A binder at this site must cover a largely helical surface where leucine, isoleucine, valine and methionine lie among serine, threonine, glutamine and glutamate. The chemical problem is to bury the greasy side chains without leaving their polar neighbours short of hydrogen-bond partners. The target is a DUF2383 domain-containing protein from Burkholderiaceae, possibly just one domain of it, and the binder is a nanobody. Every structure and change in binding here is computed, not measured.

Target sequence: MTNAQGQIVGTLNHLIEVGKDGELSCTTGAREVHNPEIRAILTGTAESCRASVMELQALVTSLGAEPRDRGSMGGTLHRGWMEVLHVIAPHNDDAVLQLCERDEETAKREYQSALTRDMPPEIRAVVQRQYEGIQWHHDRIHAMRGMQIH

Starting nanobody: QVQLQESGGGLVQAGGSLRLSCTTSGFTNSFYIMSWFRQAPGEEREFVGEIIVVLGTTRYADSVKGRFTISRDNAKNTFYLQMNSLKTEDTAVYYCARRGATPTPYGAVAVIGPWGQGTQVTVSS

Modelled complex:
């Protein structure tokens, strides 16, 4: 594996990790919320994360490398305290949205970072499109949080 | 529907050269590996070499390294296998195949195919 190839694979695998964390958070959040409009938004975000991860995994495989298949260690801790919210917080939809928004903000930052690196134009186009999808889902979650405060 | 067709095979004397072609259709992006394999009668298919298309990176089996070269035309619809310094043990049917991945709910699954029909290379002493 060349140094440039290894850097691209490493970047894509990091984005897979980030996407897996987002998918888990939004899937868990969708189960916990009561407002059906919020549940639909989180379900859609989770599906988008899943689709993006699968696309990146296929891309890494097409480069002859092993794609990452798990989220981060931080994602494990994140999922654990969402379970605590289920037990002790009185069905607080905004708390769930806040957690999902935080993961989307992390994803935005990591995609922005990835896009500053050198990569083949066809690969860059994939990452750019997924970044734009993340921005769209983040904005919907953020807007919904503004409604919940009132 | 990806389709592949090999051509350029024939009879050549040891030490000679041939260029095989793999003409492709139905490819919409560069996210795949194009591989060459060969199969002599009574033997399993043997890896010859490959190109990671989006990167242009190639690798070869030890038995052909330094003698065979993979390239692609400017129109991006034909891959070539340039075979130099041919030996009698290079006699085989040569195949090209796409290697890629299909997303599944459980992750990406590596796939190989479709295969072309193959083109016969015969190297005489």
């Amino acid at each position: 594996m060349t140094n440039a190839q290894g850097q691209i694979v490493g970047t894509l695998n990091h984005l897979i990790e980030v996407g897996k964390d987002g998918e888990l958070s939004c899937t868990t959040g969708a189960r916990e919320v009561h407002n059906p409009e919020i549940r639909a938004i989180l379900t859609g975000t989770a599906e988008s994360c899943r689709a993006s991860v699968m696309e990146l995994q296929a891309l890494v495989t097409s480069l002859g490398a092993e794609p990452r298949d798990r989220g981060s260690m931080g994602g494990t801790l994140h999922r654990g305290w969402m379970e605590v919210l289920h037990v002790i917080a009185p069905h607080n939809d905004d708390a769930v949205l806040q957690l999902c928004e935080r993961d989307e903000e992390t994803a935005k930052r990591e995609y922005q970072s990835a896009l500053t690196r050198d990569m083949p134009p066809e690969i860059r186009a994939v990452v750019q499109r997924q970044y734009e999808g993340i921005q769209w889902h983040h904005d919907r979650i953020h807007a919904m949080r503004g409604m919940q405060i009132h | 529907q990806v389709q592949l067709q090999e051509s350029g095979g024939g009879l050549v004397q040891a030490g000679g050269s041939l260029r095989l072609s793999c003409t492709t259709s139905g490819f919409t992006n560069s996210f795949y590996i194009m591989s060459w394999f060969r199969q002599a009668p009574g033997e399993e298919r043997e890896f010859v070499g490959e190109i990671i298309v989006v990167l242009g990176t190639t690798r070869y089996a030890d038995s052909v390294k330094g003698r065979f070269t993979i390239s692609r035309d400017n129109a991006k619809n034909t891959f070539y296998l340039q075979m130099n310094s041919l030996k009698t043990e290079d006699t085989a049917v040569y195949y090209c195949a796409r290697r890629g991945a299909t997303p599944t709910p459980y992750g990406a699954v590596a796939v190989i195919g479709p295969w072309g029909q193959g083109t016969q290379v015969t190297v005489s002493s």

Numbering runs sequentially along each chain, not by an antibody scheme. In the nanobody's CDR1 loop, Ser30 hydrogen-bonds to target Glu122, Phe31 lies against target Leu59, Glu122, Ile123 and Val126, and Ile33 meets target Ser62. CDR2 covers target Gln5, Leu63, Pro120 and Ile123, while CDR3 follows the target helix from Met54 to Thr61. This is the first working design.

The first trial swaps Ser30 to Phe and Tyr32 to Arg in CDR1, and is predicted to diminish binding greatly. Phenylalanine cannot make serine's side-chain hydrogen bond to target Glu122, and arginine puts a charge where tyrosine grazes target Ser62. No reliable complex emerges, and either swap could be responsible.

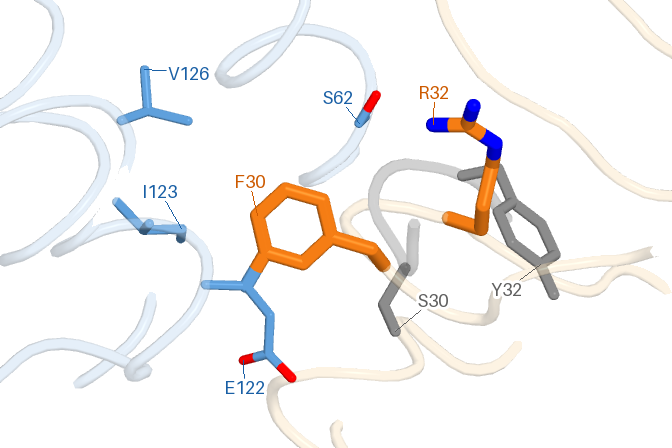
Ser30 to Phe and Tyr32 to Arg near target Ser62 and Glu122, with old side chains gray, new ones orange and target residues blue. Here and below, any dashes link polar atoms that lie close in one sampled model; the text goes by what most predictions agree on, which may be fewer bonds.

Tyr32 to Ser, on its own, underperforms badly in silico. The binder can no longer be placed with confidence, which tyrosine's faint contact with target Ser62 does not explain. The ring may instead support the shape of the binder's loops.

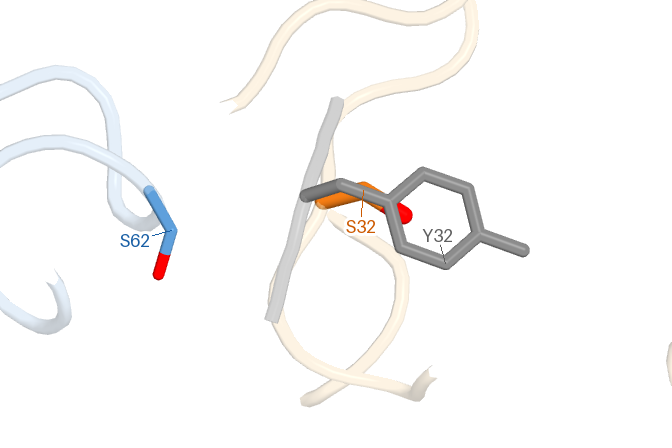
Tyr32 to Ser beside target Ser62.

Ile52 to Val in CDR2, with Ala108 to Phe in CDR3, leaves predicted binding about the same. Val52 still rests on target Leu63. Phe108 reaches target Glu55, Ala58, Leu59 and Val126, with a backbone hydrogen bond to Glu55. However, binder Ser30 loses its backbone bond to target Glu122, and binder Ala101 loses its packing, so gains and losses may cancel. Neither swap is kept.

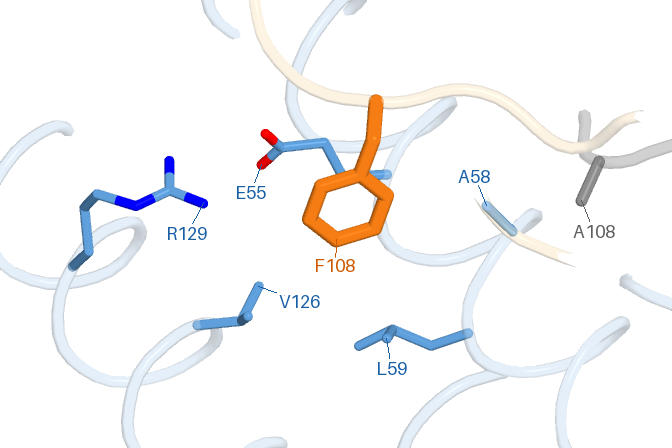
Ala108 to Phe among target Glu55, Ala58, Leu59 and Val126, with the old binder overlaid on the new pose.

Swapping Gly100 to His in CDR3 makes no clear difference in silico. A glancing contact with target Thr61 becomes one with target Ser62. Binder Phe31 and Ala101 gain backbone hydrogen bonds to that serine without evident benefit, and the working design stands.

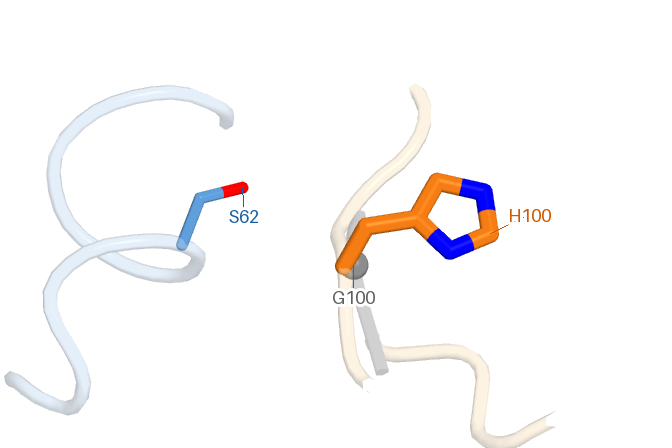
Gly100 to His beside target Ser62.

With Phe31 to Met, the nanobody is predicted to bind far more weakly. No dependable pose remains. Methionine is hydrophobic too, but its flexible chain probably cannot replace a broad, rigid ring against target Leu59, Ile123 and Val126.

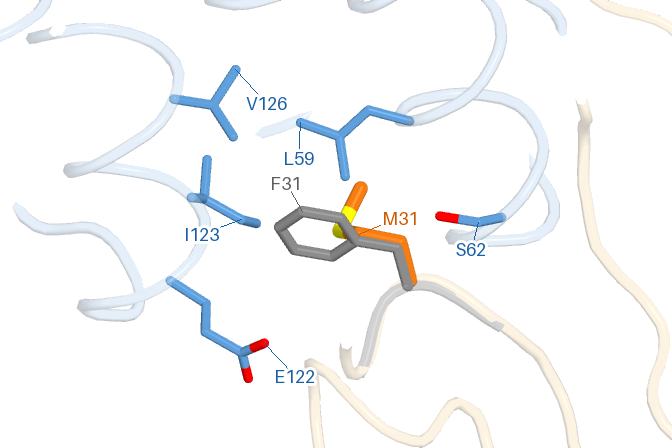
Phe31 to Met, overlaid on the earlier pose, near target Leu59, Ile123 and Val126.

The next trial combines Phe31 to Val, Tyr32 to Leu and, in CDR3, Ala110 to His, and is predicted to impair binding severely. The binder's placement becomes uncertain. Losing two CDR1 rings is a plausible cause, given the single swaps at those positions, though histidine also adds bulk where alanine skims target Thr61.

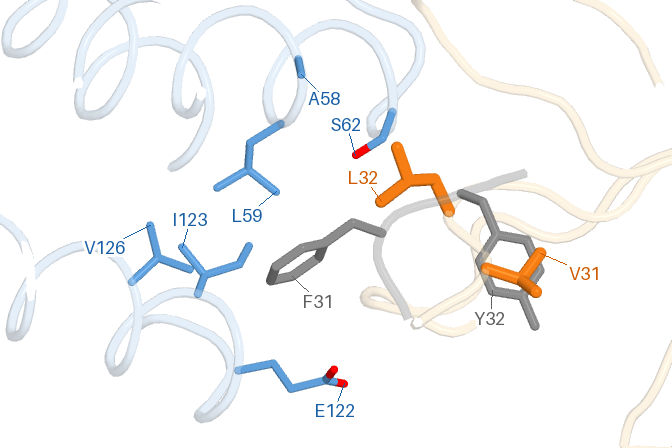
Phe31 to Val and Tyr32 to Leu, overlaid on the earlier pose, near target Leu59, Ser62 and Ile123.

Three CDR3 swaps, Ala101 to Gly, Tyr106 to Gly and Ala108 to Val, are together predicted to boost binding. Val108 keeps alanine's contacts with target Gln57 and Ala58 and adds target Met54, a natural partner for a branched hydrocarbon. Gly101 gives up packing on target Ala58 and Thr61, binder Pro103 leaves that same alanine, and position 106 has no lasting contact before or after. Valine's reach may explain the gain, but so may altered loop flexibility. All three enter the working design.

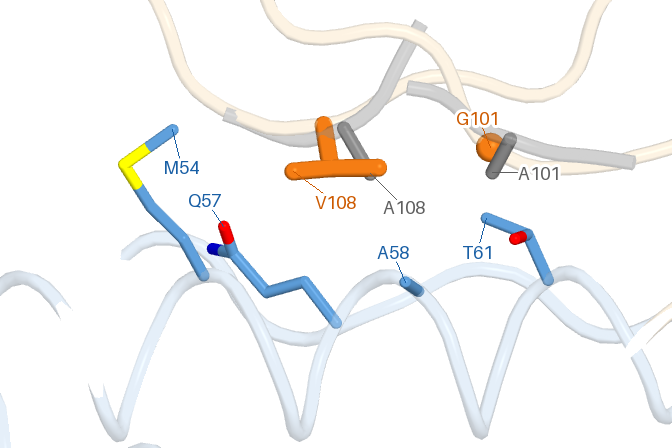
Ala108 to Val and Ala101 to Gly along target Met54, Gln57, Ala58 and Thr61.

A variant carrying Phe31 to Asn, Ile33 to Thr and Val108 to Phe underperforms by a wide margin in silico. It yields no trustworthy pose. Polar asparagine seems ill suited to the patch around target Leu59, but the side chains facing target Ser62 and Met54 change too, so the blame cannot be assigned.

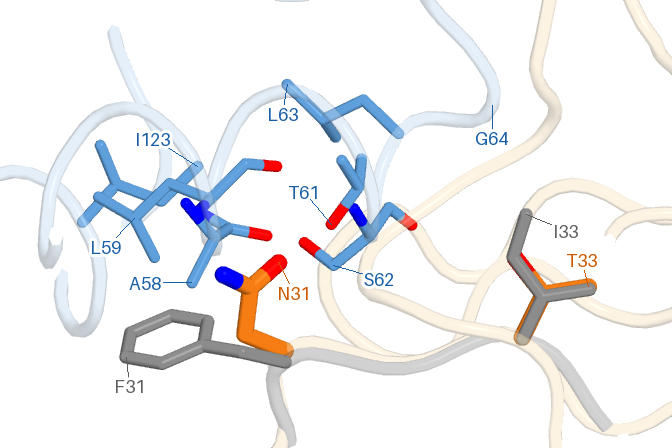
Phe31 to Asn and Ile33 to Thr, overlaid on the earlier pose, near target Leu59, Ser62 and Ile123.

Val108 to Met is predicted to diminish binding. Where valine nestles against target Met54, Gln57 and Ala58, methionine only brushes target Thr61 and Pro67. Since phenylalanine is tolerated here in an earlier pair of swaps, shape or flexibility seems a likelier problem than size alone.

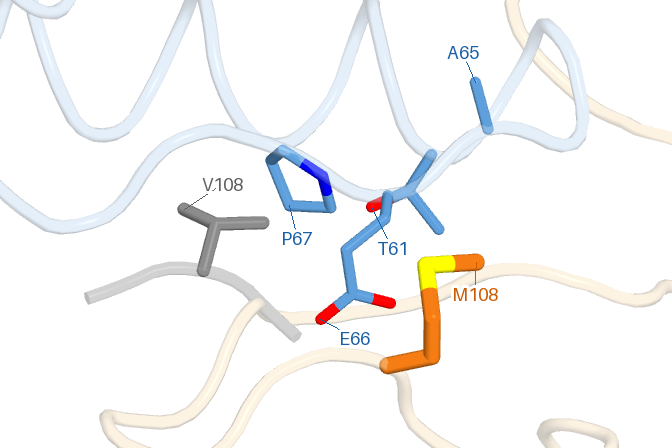
Val108 to Met near target Thr61 and Pro67, with the old binder overlaid on the new pose.

After Asn29 to Lys and Phe31 to Tyr in CDR1, the nanobody is predicted to bind more weakly. Lys29 loses asparagine's slight contact with target Glu122. Tyr31 holds on to target Leu59 and Val126 but lets go of Glu122 and Ile123. The added hydroxyl may displace the ring, although the trial does not separate the swaps.

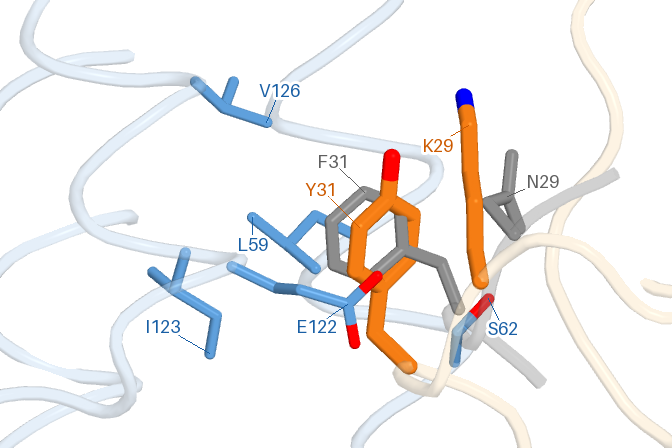
Phe31 to Tyr and Asn29 to Lys near target Leu59, Glu122, Ile123 and Val126.

Val54 to Ala in CDR2, paired with Val108 to Ala, is predicted to impair binding greatly. Val54 sits against target Pro120 and Ile123, whereas alanine scarcely reaches target Leu63 and Pro120. Ala108 loses target Met54. Backbone hydrogen bonds to target Ser62 appear and binder Pro103 regains target Ala58, but these apparently cannot repay the loss of hydrophobic contact in two places.

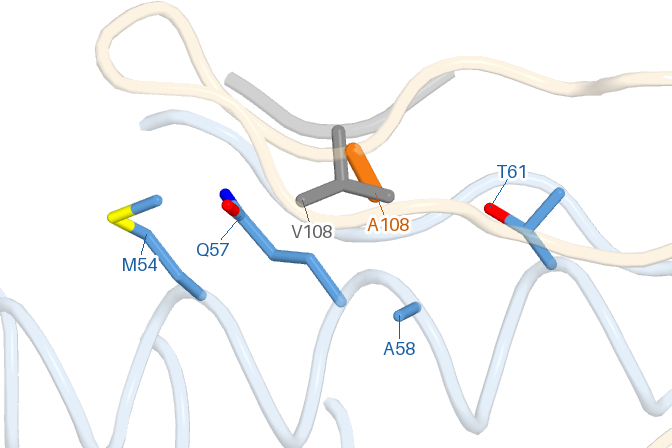
Val108 to Ala beside target Met54, Gln57 and Ala58.

The combination of Ser30 to Asn and Gly100 to His outperforms the working design in silico. Asn30 keeps a hydrogen bond to target Glu122 and trades the backbone bond for packing against it, while binder Val54 also gains contact with that glutamate. His100 only grazes target Thr61. Histidine's earlier neutral result points toward asparagine, but it comes from a different background. Both swaps are carried forward.

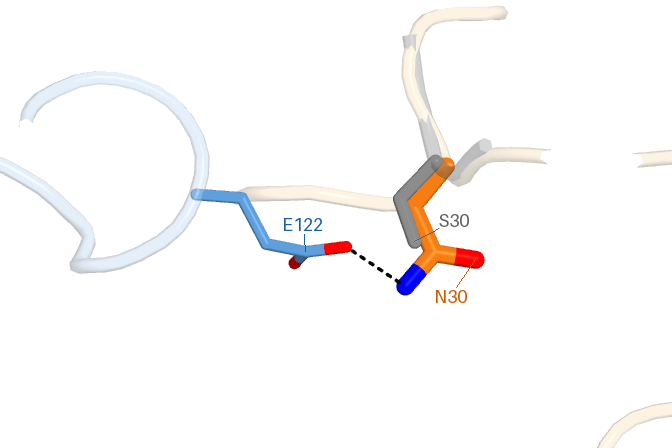
Ser30 to Asn beside target Glu122.

Val54 to Tyr with Val108 to Lys is predicted to diminish binding sharply. The complex cannot be modelled with confidence. Tyrosine may crowd target Pro120, Glu122 and Ile123, and lysine brings a long, charged chain to the spot beside target Met54 and Ala58. Either could spoil the fit.

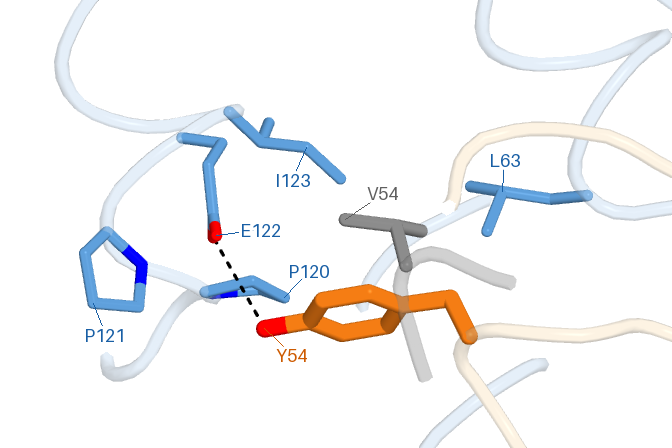
Val54 to Tyr near target Leu63, Pro120, Glu122 and Ile123.

Pro103 to Ile in CDR3 is predicted to improve binding. Both residues lean on target Met54, so the new contacts lie elsewhere: binder Phe31 and Gly101 form backbone hydrogen bonds to target Ser62, and binder Thr57 meets target Thr2. Removing proline's backbone constraint may let the nanobody settle more closely. Ile103 joins the working design.

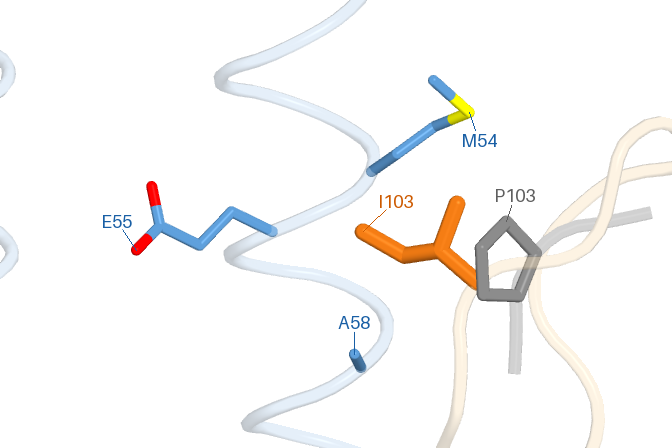
Pro103 to Ile beside target Met54, Glu55 and Ala58.

Gly101 to Thr underperforms heavily in silico. Glycine makes a backbone hydrogen bond to target Ser62, while the threonine variant has no credible pose. Alanine can make this bond too, so threonine's larger, branched side chain probably obstructs a close approach.

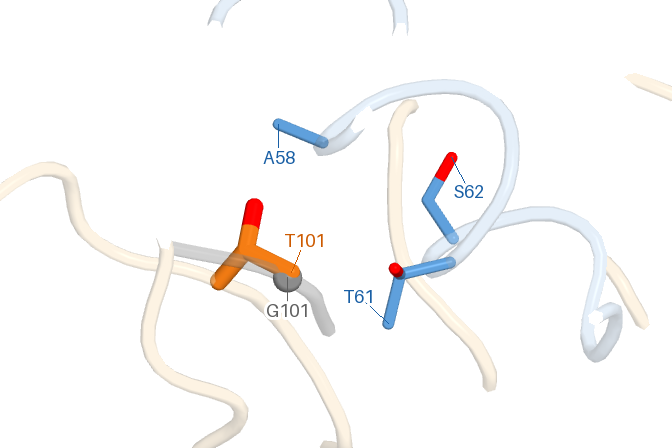
Gly101 to Thr near target Ala58, Thr61 and Ser62.

Ala110 to Ser is predicted to leave binding essentially unchanged. Both side chains merely skim target Thr61, suggesting that the hydroxyl finds little to do at this edge. The working design keeps alanine.

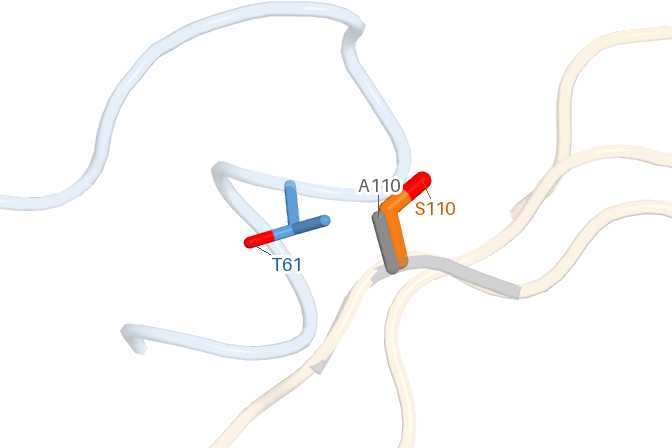
Ala110 to Ser beside target Thr61.

The best design overall carries Ser30 to Asn, Gly100 to His, Ala101 to Gly, Pro103 to Ile, Tyr106 to Gly and Ala108 to Val. It is predicted to bind far more tightly than the starting nanobody, with a confidently modelled interface.

Final sequence: QVQLQESGGGLVQAGGSLRLSCTTSGFTNNFYIMSWFRQAPGEEREFVGEIIVVLGTTRYADSVKGRFTISRDNAKNTFYLQMNSLKTEDTAVYYCARRHGTITPGGVVAVIGPWGQGTQVTVSS

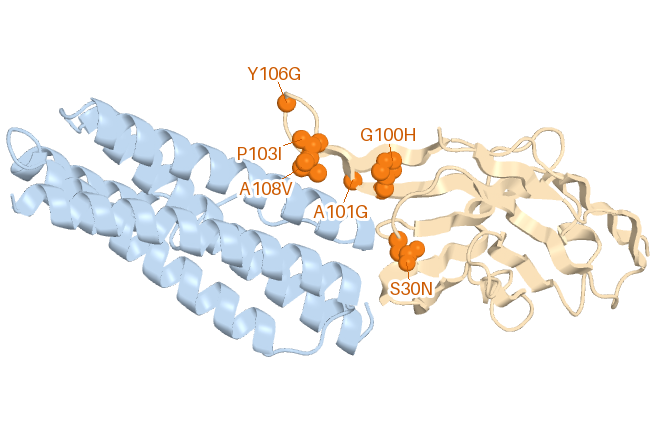
The final complex, with the target pale blue, the binder pale orange and side chains that differ from the start as orange spheres.

The predictions favor closely fitted hydrophobic side chains on all three binder loops: phenylalanine at 31 against target Leu59, Ile123 and Val126, a compact valine at 54 against target Pro120 and Ile123, and Ile103 and Val108 around target Met54. Binder Ile33, Ile52 and Leu55 complete this surface. For polar contacts, they favor a small hydrogen-bonding residue at 30 facing target Glu122, and a tiny one at 101 that lets the backbone approach target Ser62. They also favor keeping binder Tyr32, despite its slight contact. They weigh against replacing Phe31, even with methionine, and against threonine at 101 or methionine at 108. Shrinking both valines together, or exchanging the pair for bulky and charged residues, is likewise disfavored, and extra hydrogen bonds alone do not guarantee better predicted binding.